# Fitting a minibinder to a Sphingomonadales lysozyme

The surface this minibinder covers on a Sphingomonadales lysozyme is mostly helical. Isoleucine, valine and phenylalanine form a nonpolar patch among charged side chains, and a neighbouring loop offers backbone groups for hydrogen bonds.

Target sequence: MIWTQAECDARFDRDIVRYVEEVAAALGDAPTTRDQFDALVSYHYNTGAIGRATLTRLHKAGRFAEAQAEVGKWIYNDGRPMDGLRIRRNDEAALYGLI

Starting binder, 87 residues: MSIEEQIKILEEVLDFLQNKSDNYTKEEIYSIVLNKVEGMREEPIFKEFFEELEKGKKFKQASQVRSLYIAASRVILRLLREELANQ

All structures and binding effects here are computed, not measured in a laboratory. Each round alters the reference, the best design so far, and its changes carry forward only if the variant becomes the new reference.

## Round 1: A72I

Problem: Ala72, in the binder's helix 4, only grazes target Val17. Is A72I predicted to be enhancing, neutral or detrimental for affinity?

Solution: Enhancing, and the variant becomes the reference. Ile72 rests against Val17, so the larger side chain probably buries more nonpolar surface.

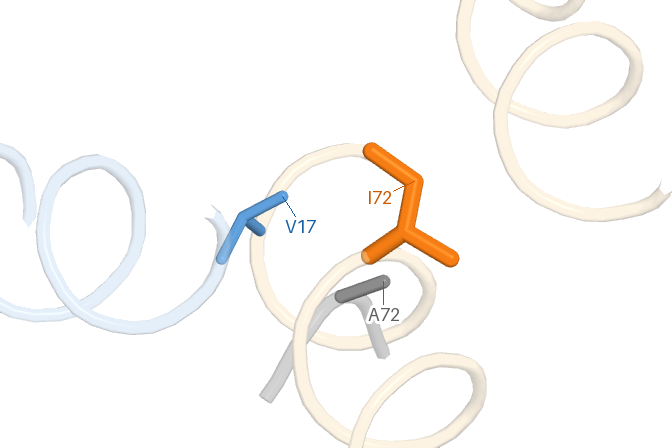
A72I beside target Val17, with the old side chain gray, the new one orange and the target blue. Dashes in these pictures mark polar contacts in a single prediction; the discussion ignores those that don't recur across predictions.

## Round 2: Q18W and A71E

Problem: Binder Gln18, in helix 1, hydrogen-bonds through its backbone to target Arg34, while Ala71, in helix 4, meets target Ile16 and Val17. How would Q18W with A71E change engagement?

Solution: Predicted engagement weakens greatly. Trp18 keeps the backbone bond, but the binder shifts. Glu71 retains Ile16, leaves Val17 and pairs with target Arg88, while binder Ser67 loses target Val20. A charge on the nonpolar patch may be costly, though neither change is tested alone.

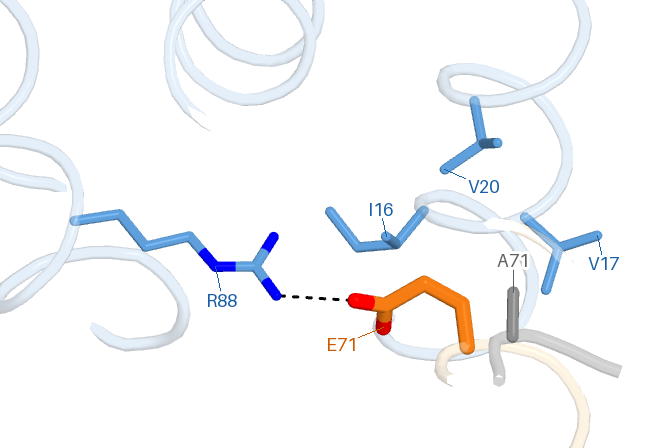
A71E with target Ile16, Val17, Val20 and Arg88.

## Round 3: Q64V

Problem: Binder Gln64, in helix 4, touches target Ala24 and Phe37 and hydrogen-bonds to the Gly28 backbone. What's the verdict on Q64V?

Solution: Favourable: predicted binding improves, giving a new reference. Val64 keeps only Phe37, and the adjacent binder loop loses contacts with target Glu21 and Gly28. These losses don't explain the gain, but a smaller, nonpolar residue may sit more comfortably here.

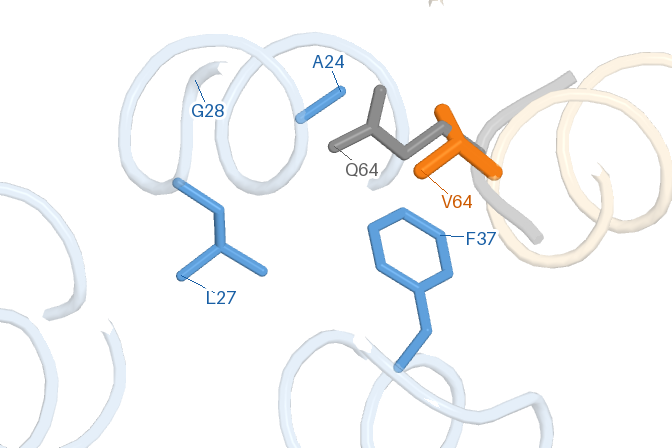
Q64V with target Ala24, Leu27, Gly28 and Phe37.

## Round 4: R66Q

Problem: Binder Arg66, in helix 4, lies against target Arg34 despite their like charges. Is R66Q enhancing, neutral or detrimental?

Solution: Detrimental to predicted affinity. Gln66 hardly reaches Arg34, and binder Ser67 loses target Val20. The lost packing seems to outweigh any relief from repulsion.

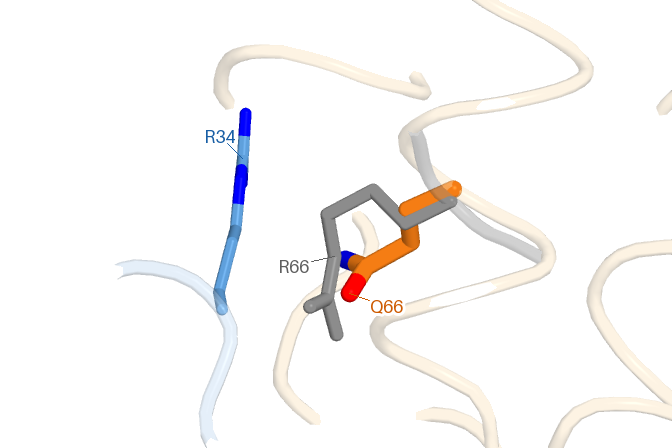
R66Q beside target Arg34.

## Round 5: E52Y and V64A

Problem: Binder Glu52, in helix 3, sits near the target's similarly charged Glu21, and Val64 touches target Phe37. How would E52Y with V64A change engagement?

Solution: Modelled engagement strengthens, and both changes join the reference. Tyr52 contacts target Val17, and Ala64 keeps Phe37. The binder loop recovers its contacts with target Glu21 and Gly28, although binder Leu68 loses Glu21. Less repulsion and a better-seated loop could each help, but their contributions can't be separated.

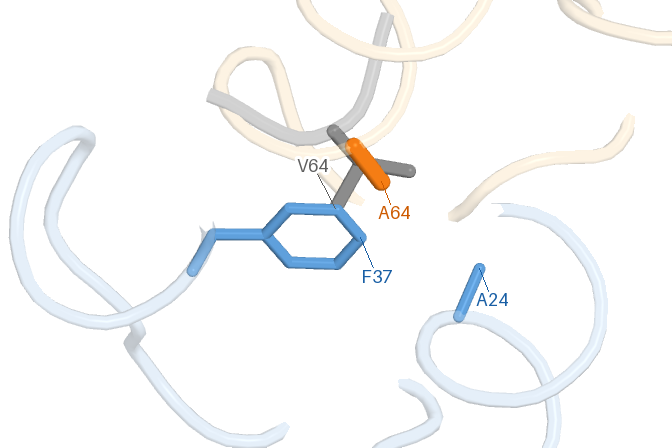
V64A with target Ala24 and Phe37.

## Round 6: S67H

Problem: Binder Ser67, in helix 4, nestles against target Val20 and Phe37 and hydrogen-bonds to Asp38. What's the verdict on S67H?

Solution: Unfavourable, with weaker predicted binding. His67 keeps those interactions and also presses against target Arg34 and Asp38. Arg34 gains a bond to the backbone of binder Leu17 but loses its packing with binder Arg66. The ring may crowd a tight site.

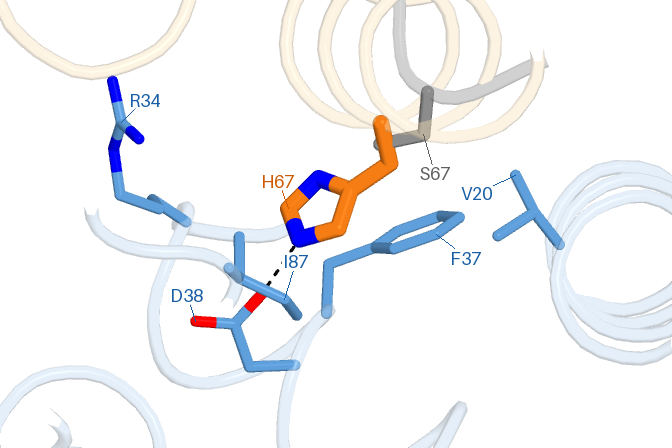
S67H with target Val20, Arg34, Phe37 and Asp38.

## Round 7: R66W

Problem: The reference still has Arg66 alongside target Arg34. Would R66W enhance affinity, reduce it or be neutral?

Solution: Roughly neutral in the prediction, so Arg66 stays. Trp66 covers target Arg34 and Asp38. Arg34 trades its bond to binder Gln18 for contacts with Ser21 and Ser63, and binder Ser67 loses its bond to Asp38. Given glutamine's result, reaching Arg34 appears to matter more than charge.

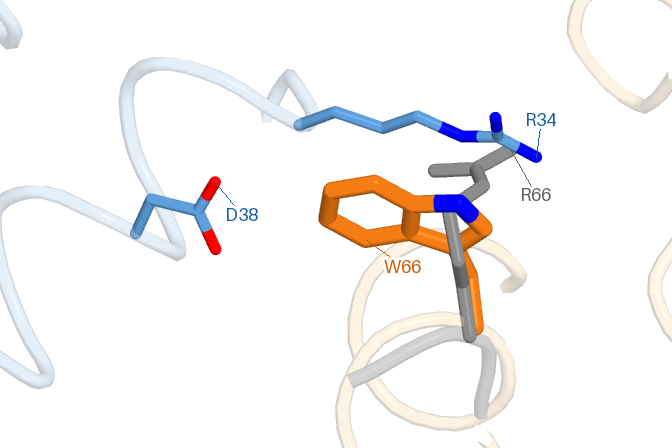
R66W with target Arg34 and Asp38.

## Round 8: E48W

Problem: Binder Glu48, in helix 3, forms a salt bridge with target Arg14. How would E48W affect engagement?

Solution: Computed engagement drops sharply. Trp48 touches target Asp9, Phe12 and Arg14 and hydrogen-bonds to Asp9, while binder Ile72 regains a lapsed contact with target Val17. This extra contact apparently cannot replace the charge pair.

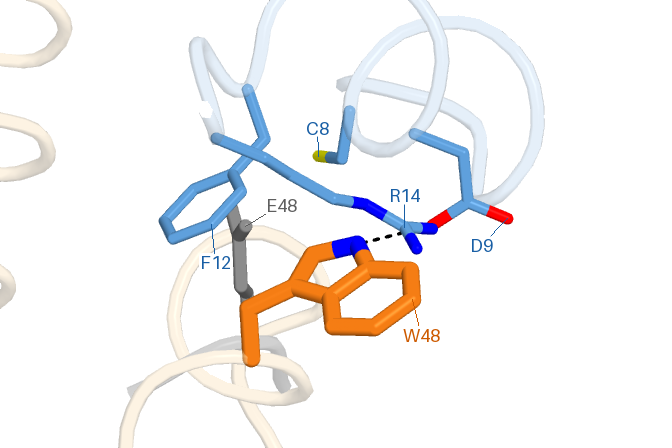
E48W with target Asp9, Phe12 and Arg14, the old binder overlaid on the new pose.

## Round 9: S67L

Problem: Binder Ser67 offers its hydroxyl to target Asp38 while touching Val20 and Phe37. What's the verdict on S67L?

Solution: Very unfavourable, with much weaker predicted binding. Leu67 contacts those residues and target Val41, but cannot make the hydrogen bond. Binder Lys60 loses target Gly28 and forms a salt bridge with Asp29, while binder Gln61 loses its bonds to the target backbone at Ala30 and Thr32. The added bulk may unseat the loop.

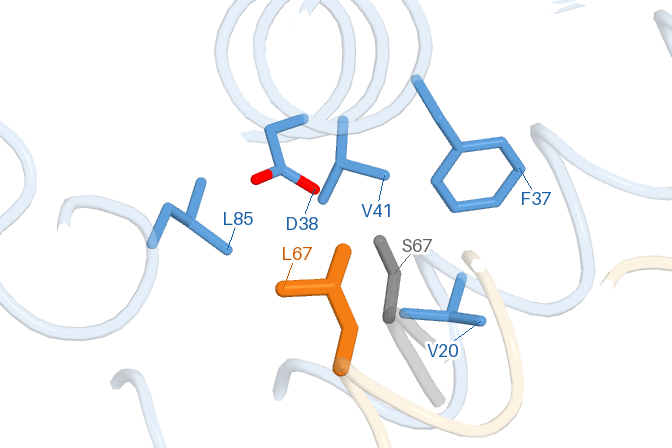
S67L with target Val20, Phe37, Asp38 and Val41.

## Round 10: S67V

Problem: Valine is closer in size to binder Ser67, which meets target Val20, Phe37 and Asp38. Is S67V enhancing, neutral or detrimental?

Solution: Strongly detrimental in the prediction. The binder cannot be placed reliably, so its contacts are unknown. Valine lacks the hydroxyl and branches close to the backbone, which plausibly suits a tight helical site poorly.

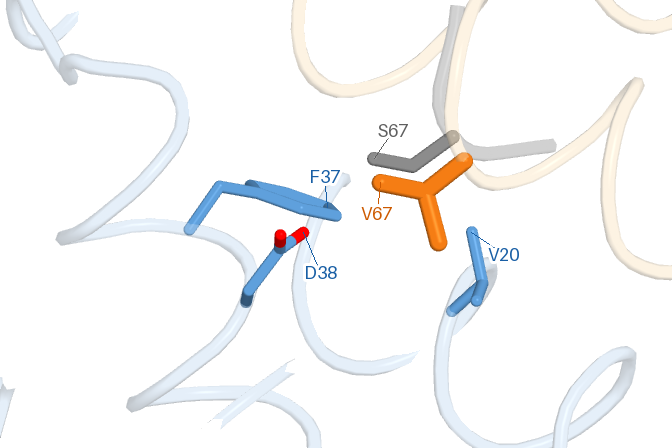
S67V with target Val20, Phe37 and Asp38.

## Round 11: K55L

Problem: Binder Lys55, in helix 3, makes a salt bridge to target Glu21. How would K55L change engagement?

Solution: It weakens predicted engagement. Leu55 still touches Glu21, but a hydrocarbon is probably a poorer partner for that negative charge.

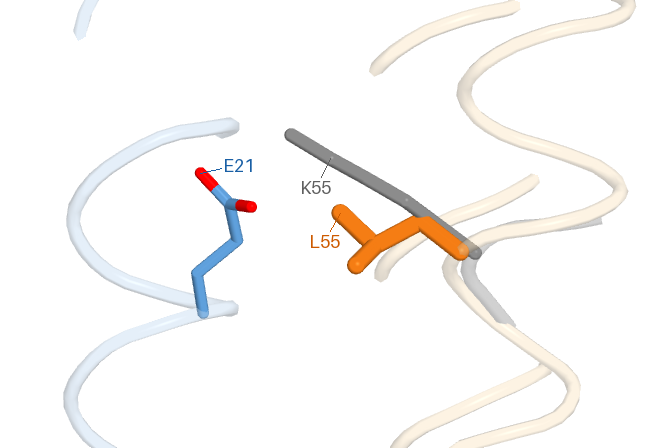
K55L beside target Glu21.

## Round 12: K55H and S63W

Problem: Binder Lys55 pairs with target Glu21. Binder Ser63, in helix 4, hydrogen-bonds to the target's Thr32 backbone and touches Phe37. What's the verdict on K55H with S63W?

Solution: Unfavourable, with far weaker predicted binding and no dependable model of the complex. Mostly uncharged histidine may forfeit the salt bridge, and tryptophan may not fit, but neither can be blamed individually.

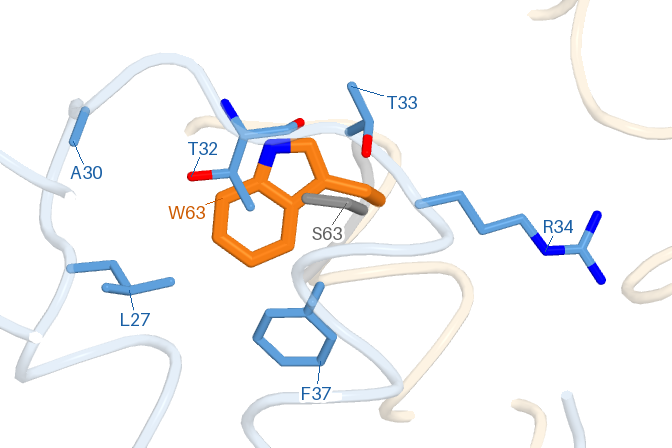
S63W with target Ala30, Thr32, Arg34 and Phe37.

## Round 13: V75N

Problem: Binder Val75, in helix 4, leans on target Asp13 and Arg14. Does V75N enhance affinity, leave it alone or reduce it?

Solution: It greatly reduces predicted affinity. Asn75 keeps both neighbours, but binder Ala71 loses target Ile16, while binder Ser63 gains a bond to the target's Arg34 backbone. Charged residues have nonpolar stems, which valine may cover better than a polar amide does.

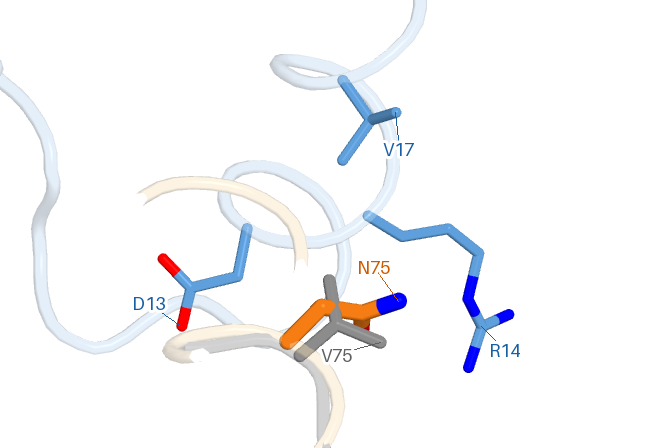
V75N with target Asp13, Arg14 and Val17.

## Round 14: R74H

Problem: Binder Arg74, in helix 4, lies against target Asp13 in a salt bridge. How would R74H change engagement?

Solution: Predicted engagement is about the same, so Arg74 stays. His74 only brushes Asp13. The bridge may be dispensable because binder Arg78 also pairs with that aspartate.

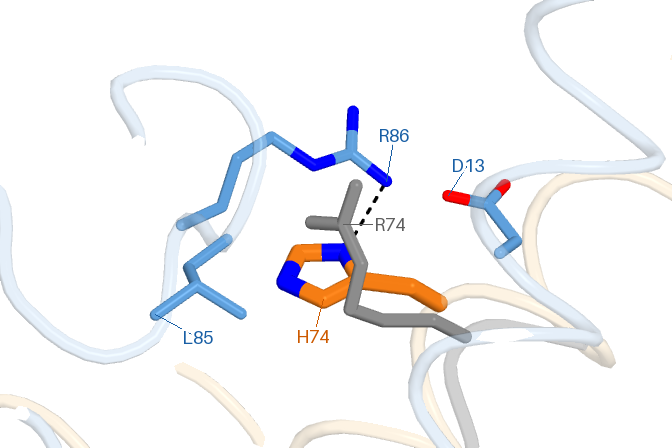
R74H with target Asp13, Leu85 and Arg86.

## Round 15: L68T

Problem: Binder Leu68, in helix 4, rests on target Val20. What's the verdict on L68T?

Solution: Unfavourable: expected binding is much weaker. Thr68 scarcely reaches Val20, and binder Gln61 loses its bond to the target's Thr32 backbone, though binder Lys55 gains packing with target Glu21. The shorter, more polar residue likely leaves the nonpolar patch poorly covered.

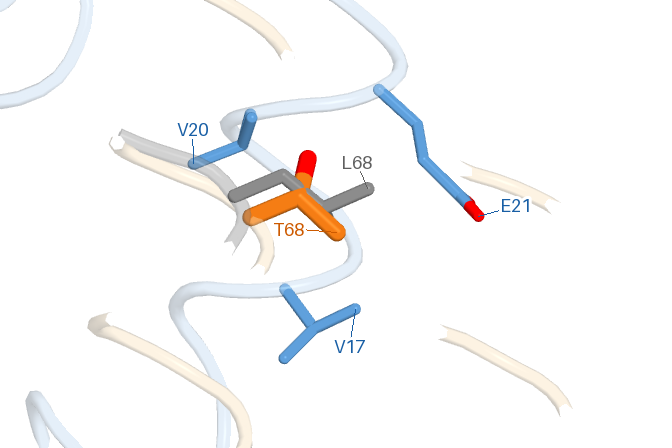
L68T with target Val17, Val20 and Glu21.

## Round 16: F59K

Problem: Phe59, in the binder loop, contacts target Glu21 and Ala24. Is F59K enhancing, neutral or detrimental?

Solution: About neutral for predicted affinity, so Phe59 stays. Lys59 exchanges those contacts for a salt bridge with Glu21, which binder Leu68 now touches too. Gains and losses may cancel.

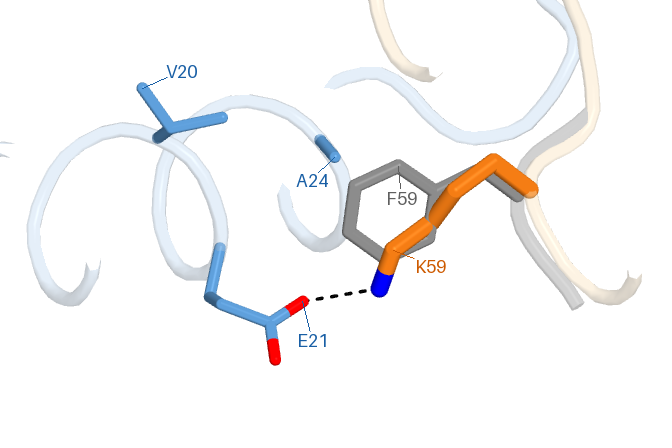
F59K with target Val20, Glu21 and Ala24.

## What this target wants from a binder

The best design comes from round 5. It differs from the start by E52Y, Q64A and A72I, and is predicted to bind far better, with a confidently modelled interface.

Final sequence: MSIEEQIKILEEVLDFLQNKSDNYTKEEIYSIVLNKVEGMREEPIFKEFFEYLEKGKKFKQASAVRSLYIAISRVILRLLREELANQ

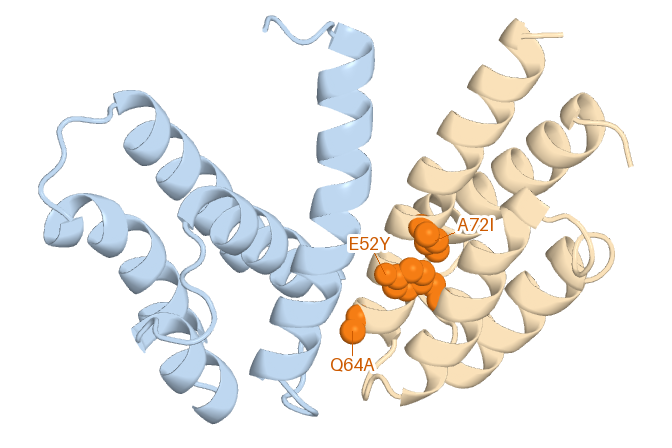
The final complex, with the target pale blue, the binder pale orange and side chains that differ from the start as orange spheres.

The binder's helix 4 carries most of the interface. The predictions favor nonpolar Leu68 over target Val20, Val75 against target Asp13 and Arg14, and isoleucine over alanine at 72, although its contact with target Val17 does not persist. Near target Phe37 they favor a small nonpolar residue at 64, and serine at 67 over every larger replacement tried. Binder Gln61 ties the preceding loop to the target backbone, but goes untested.

On helix 3, the predictions favor keeping Glu48 opposite target Arg14 and Lys55 opposite target Glu21. Binder Tyr52 is supported only together with Ala64. Positions 59 and 74 tolerate the replacements tried, and 66 seems to need a side chain large enough to reach target Arg34.

The predictions argue against bulk at 67, polar residues at 68 or 75, and trading the helix 3 salt bridges for nonpolar contact. They also suggest caution with charge at 71 and bulk at 63, though that evidence comes only from paired changes.